# Mutating a minibinder against a Xenorhabdus lipocalin-like protein

The target was a lipocalin-like domain-containing protein from Xenorhabdus.

Target sequence: MADWDLKHMHMTFINNTDFSFTLGNFGINMKEGTVDPYPPDSIGSHETVTINARSTSLVMGLEGTITYYAQGNNGRMDIYIDMPIFGGNTFTVTFYELSDLTYTAENTTGKLKSNPIVTIKHK

Starting minibinder: DDDDNIVEVNVRAKKKDGTYEDKEFVFSKRILLQSREQVRNQFIAAGKQSDDVIEQILDKLFN

Structure prediction before any mutation:
């Protein structure tokens, strides 16, 4: 209730893979807004976690990238979010050196609140 | 369910090539509890919108 006056994205990540992921040392790169609370340090194999981001003023949107690295290889995933004051939302997960992985994302829309449900899975 | 708490503002912005684009901005209704000058100052501090767009938004929100 108290947070309806800013833009919020409450993301649920379902890691339906055999990989565990670790947040990059400089893995939070927000162009606008902030990730708060601090995101999970890891996303374990077959673990479900949440990541929450919000705008920081009534006249600004929410945009940035959160990066996790796969444990045990050189792979990573970049989670890009954009919840603008103009235009529609964008939600994208990009995998690097993880060619067997893909994702689905639902509930990515919303003008003040967005509640993406994201499943990371093997192809 | 939070869509009842928004205000939408449509402005017509002139691009540098002389053509126009329509921009639909979406704000929390809480912005209407502020004054025109409080909102203007926030847009100026953010530095993301031209003065023309800011004034159109303010006109739609407060006039």
């Amino acid at each position: 209730m108290a947070d309806w006056d800013l833009k919020h994205m409450h993301m649920t990540f379902i890691n339906n893979t055999d990989f565990s992921f670790t947040l990059g040392n400089f893995g939070i790169n927000m162009k606008e807004g902030t990730v708060d609370p601090y995101p999970p340090d890891s996303i374990g194999s077959h673990e479900t976690v949440t990541i929450n981001a919000r705008s920081t003023s009534l006249v600004m949107g929410l945009e940035g990238t959160i990066t996790y690295y796969a444990q045990g290889n050189n792979g990573r995933m970049d989670i890009y979010i954009d919840m603008p004051i103009f235009g529609g939302n964008t939600f994208t997960v990009t995998f690097y050196e993880l060619s067997d992985l893909t994702y689905t994302a639902e509930n990515t829309t919303g003008k003040l609140k967005s509640n993406p449900i994201v499943t990371i899975k093997h192809k | 369910d939070d869509d009842d708490n928004i205000v939408e503002v449509n402005v017509r912005a002139k691009k540098k090539d002389g053509t126009y684009e329509d921009k639909e901005f979406v704000f929390s209704k809480r912005i209407l509890l502020q004054s025109r000058e409080q909102v203007r100052n926030q847009f100026i501090a953010a530095g993301k919108q031209s003065d023309d767009v800011i004034e159109q938004i303010l006109d739609k929100l407060f006039n």

All structures and outcomes here come from computational predictions of the binding interface, not from measurements.

## Round 1: Phe27Tyr

Between the starting design, our first baseline, and the Phe27Tyr variant, the better predicted binder was the baseline, by far. Phe27, on the binder's second strand, rested against the target's Ile85. With tyrosine there, the binder could not be placed reliably on the target. The mutation added only a hydroxyl, which suggests that this greasy spot tolerates a polar group poorly.

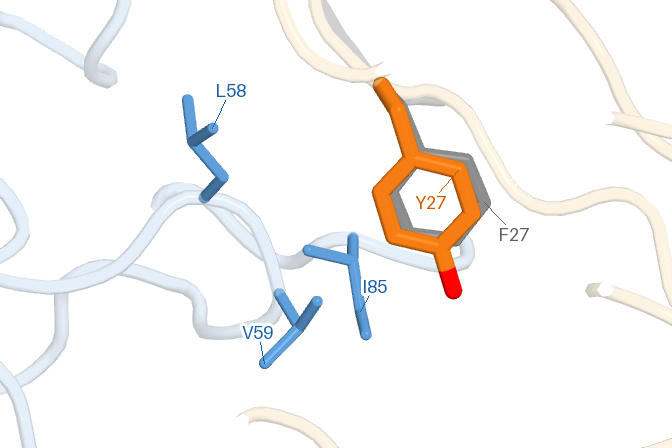
Phe27Tyr near target Leu58, Val59 and Ile85, with the old side chain in gray, the new one in orange and target residues in blue. These views use one predicted model apiece and draw its polar contacts as dashes; only those that persist from model to model count as bonds in the text.

## Round 2: Asn5Ile

The takeaway for Asn5Ile was that predicted binding deteriorated, so the baseline stood. Asn5, in the binder's opening loop, lay against the target's Trp4, while the variant gave no trustworthy complex to inspect. A branched, hydrophobic side chain may have suited the loop less well than a small polar one.

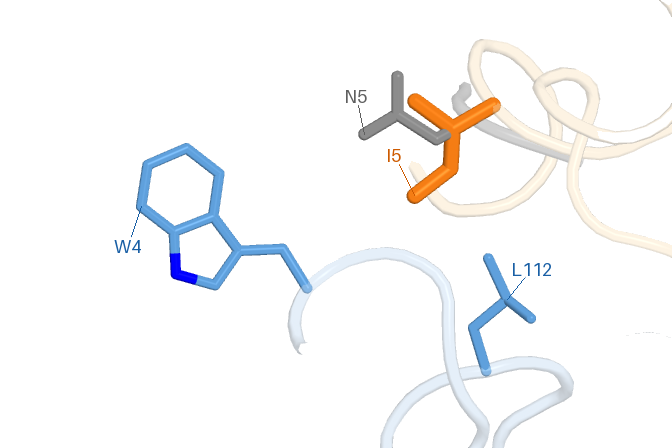
Asn5Ile beside target Trp4 and Leu112.

## Round 3: Phe43Asn

Given Phe43Asn, the binder was expected to bind far worse, and the mutation was dropped. Phe43, on the binder's second helix, pressed against the target's Val59. With asparagine, no dependable binding arrangement emerged. Swapping a large ring for a small amide probably removed hydrophobic packing that the interface relied on.

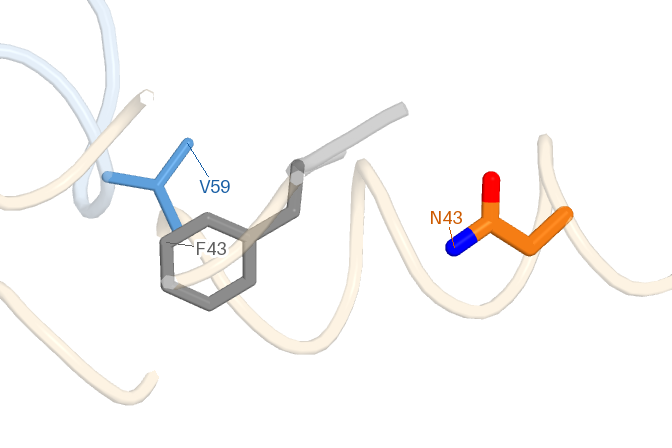
Phe43Asn, overlaid on the baseline's pose, next to target Val59.

## Round 4: Ile6Tyr

For Ile6Tyr, the computed verdict was an impaired binder, and isoleucine stayed. At this position on the binder's first strand, both side chains met the target's Lys111 and Leu112. Nearby, however, binder Asp2 lost contact with target Leu112, and binder Asn5 with target Trp4. The bulkier ring may have pushed the opening loop out of place.

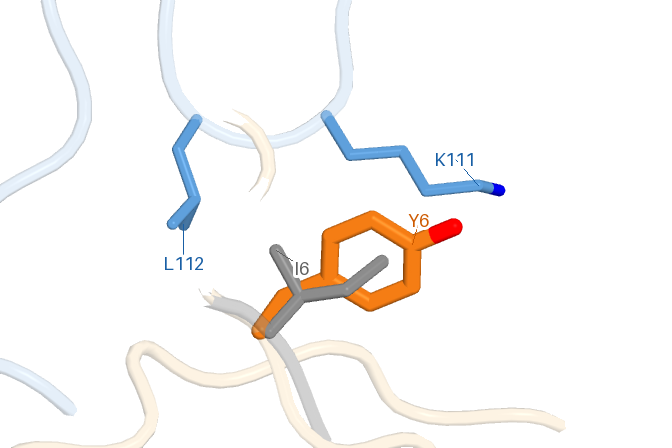
Ile6Tyr with target Lys111 and Leu112.

## Round 5: Ile6Phe

Ile6Phe was predicted to leave the binder less able to bind, and it was set aside. Where isoleucine had nestled against the target's Lys111 and Leu112, phenylalanine left the binder's placement uncertain. Since rings with and without a hydroxyl both fared worse, their size or shape was the likelier problem.

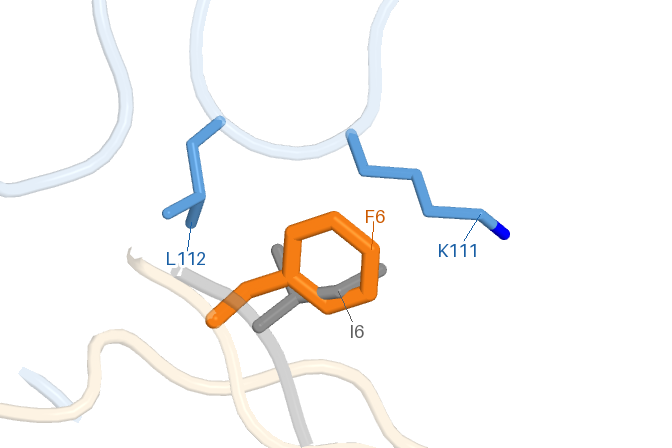
Ile6Phe with target Lys111 and Leu112.

## Round 6: Ile31Arg

Modelled with the target, the Ile31Arg variant appeared to be a weaker binder and was not kept. Ile31, on the binder's first helix, only grazed the target's Leu58 and Val59. The arginine complex was too uncertain to read, but a long, charged side chain would plausibly be a poor neighbour for those two hydrophobic residues.

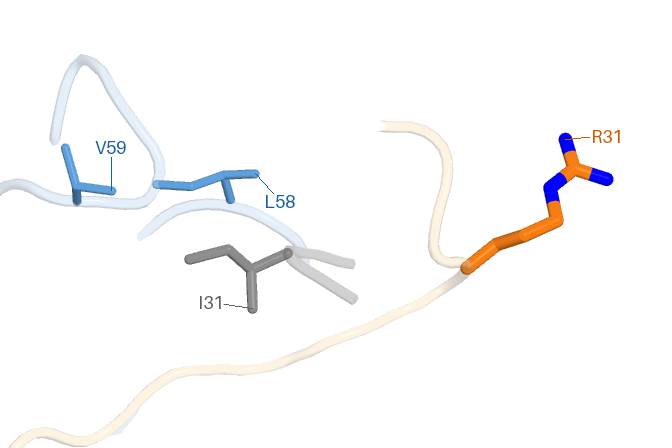
Ile31Arg, overlaid on the baseline's pose, near target Leu58 and Val59.

## Round 7: Phe43Leu

Of the baseline and the Phe43Leu variant, the baseline was predicted to bind better, so it remained. Phenylalanine had contacted the target's Val59, whereas leucine yielded no reliable docked structure. The penalty was smaller than with asparagine, suggesting that hydrophobic character helped here but could not replace the ring's shape.

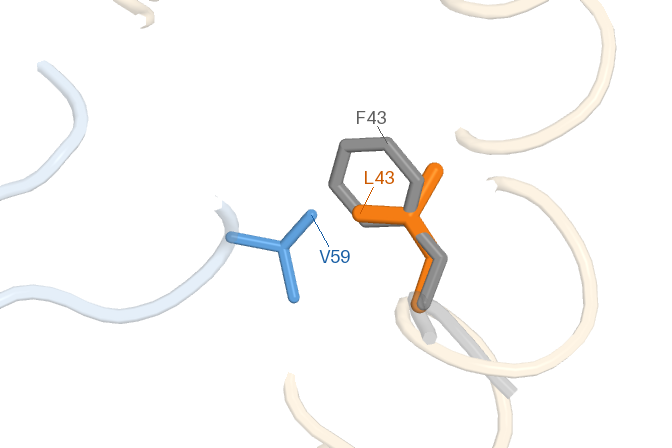
Phe43Leu next to target Val59.

## Round 8: Asn5Asp

With Asn5Asp, predicted binding held steady, and the baseline kept its asparagine. Aspartate gave up the loop position's contact with the target's Trp4 and merely brushed target Leu112. That Trp4 contact therefore looked dispensable. Taken with Asn5Ile, the result suggested that being small and polar mattered more here than touching a particular partner.

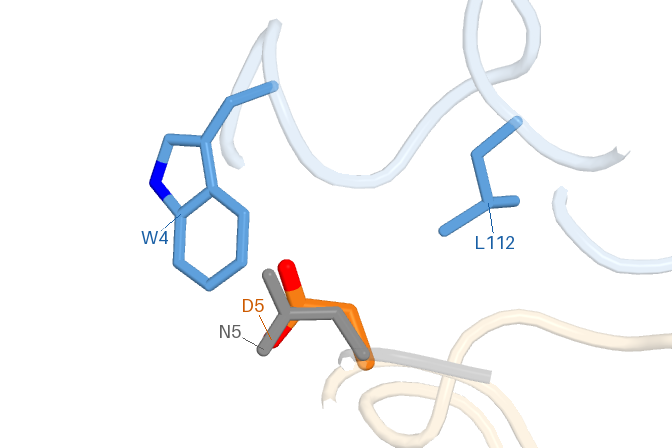
Asn5Asp beside target Trp4 and Leu112.

## Round 9: Phe25Tyr

With Phe25Tyr, the binder was expected to bind better, and this variant became the baseline. On the binder's second strand, tyrosine lay against the target's Ile85 and Phe86, just as phenylalanine had. Elsewhere, binder Asn5 slipped away from target Trp4. These contacts do not explain the gain, though the contrast with position 27 showed how differently the same added hydroxyl can fare two residues apart.

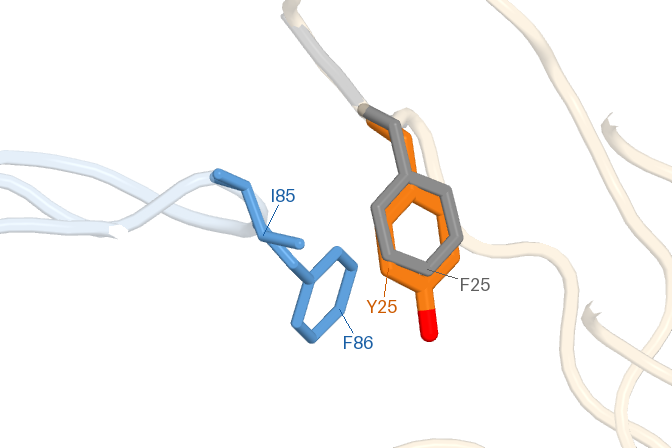
Phe25Tyr with target Ile85 and Phe86.

## Round 10: Arg30Tyr

The predicted verdict on Arg30Tyr was an improved binder, and it joined Phe25Tyr in the baseline. Arg30, on the binder's first helix, had leaned on the target's Asp5 and formed a salt bridge with it. Tyrosine gave up the charge pairing but still touched Asp5, and also reached target Met1 and Trp4. Broader packing against those nonpolar side chains probably outweighed the salt bridge, an interaction that is often worth little when exposed to water.

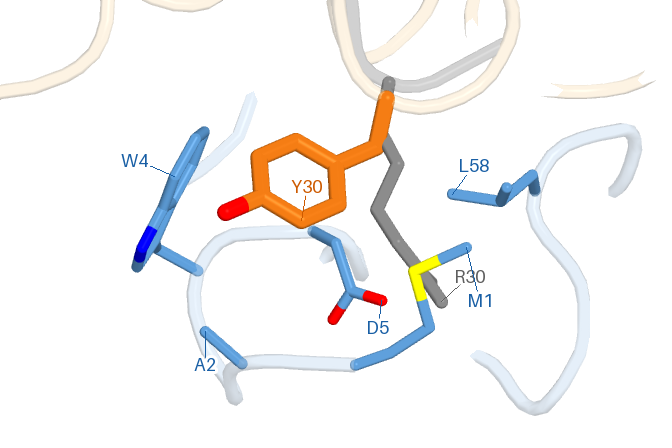
Arg30Tyr among target Met1, Ala2, Trp4, Asp5 and Leu58.

## Round 11: Ser28Val

Ser28Val was computed to make the binder less able to hold the target, so serine stayed. Ser28, on the binder's second strand, sat against the target's Asp5 and Leu112. Valine kept both and added target Leu6.

Elsewhere, binder Asp2 lost its hydrogen bond to the backbone of target Lys113, while binder Ile6 and Phe27 parted from target Lys111 and Val59, respectively. The larger side chain may have acted as a wedge, gaining a local contact while loosening others.

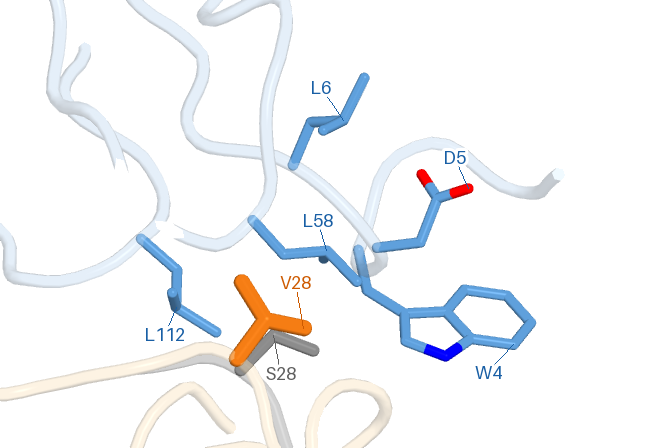
Ser28Val among target Trp4, Asp5, Leu6, Leu58 and Leu112.

## Round 12: Lys23Arg

In the modelled complex, the Lys23Arg variant looked like a stronger binder, and the mutation was carried forward. Before and after, this residue on the binder's second strand rested on the target's Phe86. No new partner accounted for the gain, but arginine's flat guanidinium group may lie against an aromatic ring better than lysine's tip does.

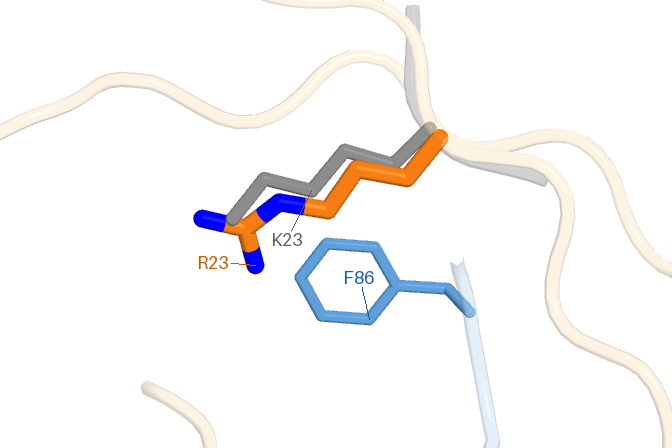
Lys23Arg next to target Phe86.

## Round 13: Asp2Glu

Between the baseline and the Asp2Glu variant, neither was clearly the better predicted binder, so aspartate remained. From the binder's opening loop, Asp2 hydrogen-bonded to the backbone of target Lys111, Leu112 and Lys113 and packed against Leu112. Glutamate preserved all of that and extended the packing to target Gly110 and Lys111.

Meanwhile, binder Lys48 came close to another positive charge, target Lys31, and binder Phe27 lost touch with target Val59. The gains and losses may simply have cancelled.

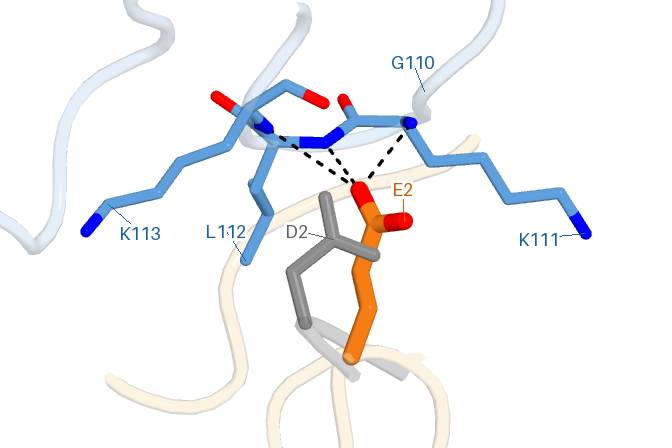
Asp2Glu alongside target Gly110, Lys111, Leu112 and Lys113.

## Round 14: Phe43Trp

The upshot of Phe43Trp was that predicted binding deteriorated sharply, leaving the baseline unchanged. Tryptophan retained the contact with the target's Val59 and reached target Ile85 too, but binder Phe27 no longer met Val59. The double ring may have crowded a closely fitted hydrophobic cluster. With asparagine and leucine also faring worse, the position seemed to need phenylalanine's particular size and shape.

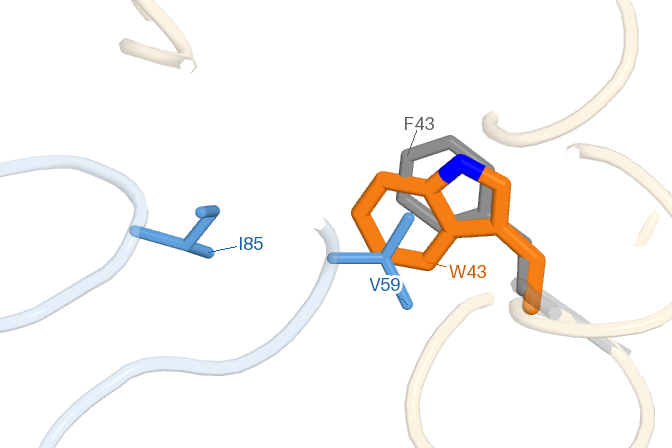
Phe43Trp with target Val59 and Ile85.

## Round 15: Gln42Met

Given Gln42Met, the binder was predicted to bind better, and the baseline took up the mutation. Gln42, on the binder's second helix, had touched the target's Val59. Methionine covered both Leu58 and Val59, and the binder's loop residue Gln34 also settled against Leu58. A flexible, nonpolar side chain likely matched this greasy target loop better than an amide did.

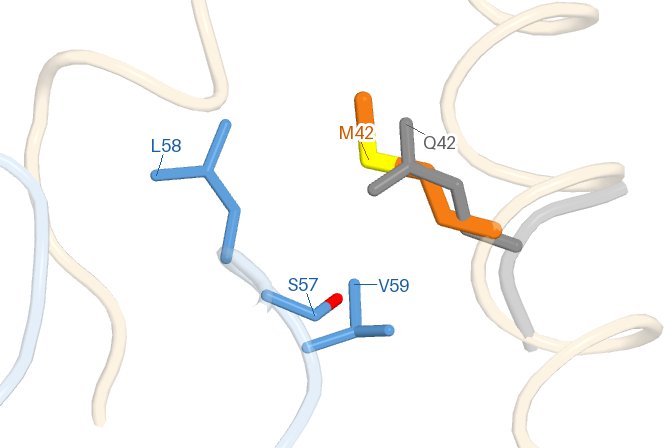
Gln42Met near target Ser57, Leu58 and Val59.

## Round 16: Ser28Ile

For Ser28Ile, the modelled verdict was an impaired binder, and serine was retained. Isoleucine kept serine's contacts with the target's Asp5 and Leu112 and added target Trp4. However, binder Asp2 lost its hydrogen bond to the backbone of target Lys111, and binder Phe27 came off target Ile85. As with valine, extra branched bulk appeared to disturb the surrounding fit.

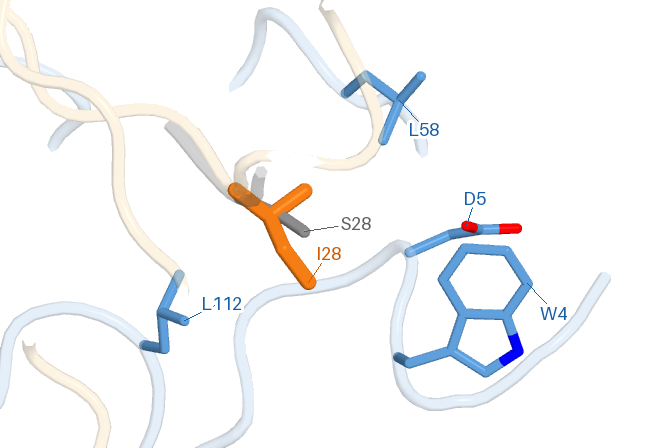
Ser28Ile among target Trp4, Asp5, Leu58 and Leu112.

## The final design: Lys23Arg/Phe25Tyr/Arg30Tyr/Gln42Met

The best design overall carried Lys23Arg/Phe25Tyr/Arg30Tyr/Gln42Met. It was predicted to bind far better than the starting minibinder, and its interface was modelled with confidence.

Final sequence: DDDDNIVEVNVRAKKKDGTYEDREYVFSKYILLQSREQVRNMFIAAGKQSDDVIEQILDKLFN

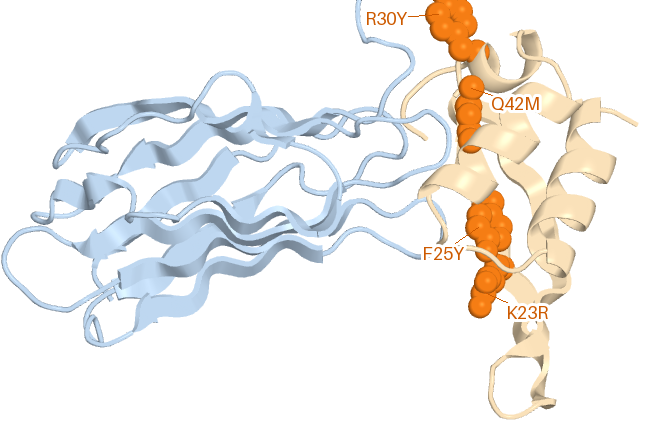
The whole final complex, with the target in pale blue, the binder in pale orange and side chains that differ from the start as orange spheres.

## What this target wants from a binder

The predictions favored well-fitted packing against two hydrophobic target loops, Leu58 to Met60 and Ile85 to Phe86. On the binder, that meant phenylalanine at 27 and 43, methionine at 42, tyrosine at 25 and arginine at 23. Facing the target's Met1, Trp4 and Asp5, they preferred tyrosine at binder position 30, even at the cost of a salt bridge.

Around the target's Lys111 to Lys113, they favored keeping the binder's isoleucine at 6 and its small serine at 28. Either aspartate or glutamate at 2 could hydrogen-bond to the target backbone, and either asparagine or aspartate served at 5. The final model also retained a backbone hydrogen bond from binder Val26 to target Ile85, packing of binder Ala46 on target Met60, and salt bridges from binder Glu8 and Lys48 to target Lys111 and Glu32, respectively, though no mutation tested those positions.

The predictions argued against a hydroxyl on the binder's ring at 27, aromatic rings at 6, isoleucine at 5, arginine at 31, branched hydrophobic residues at 28, and smaller or larger replacements at 43. Touching more of the target was not enough by itself: the predictions favored side chains that suited the opposing surface and left the wider fit largely intact.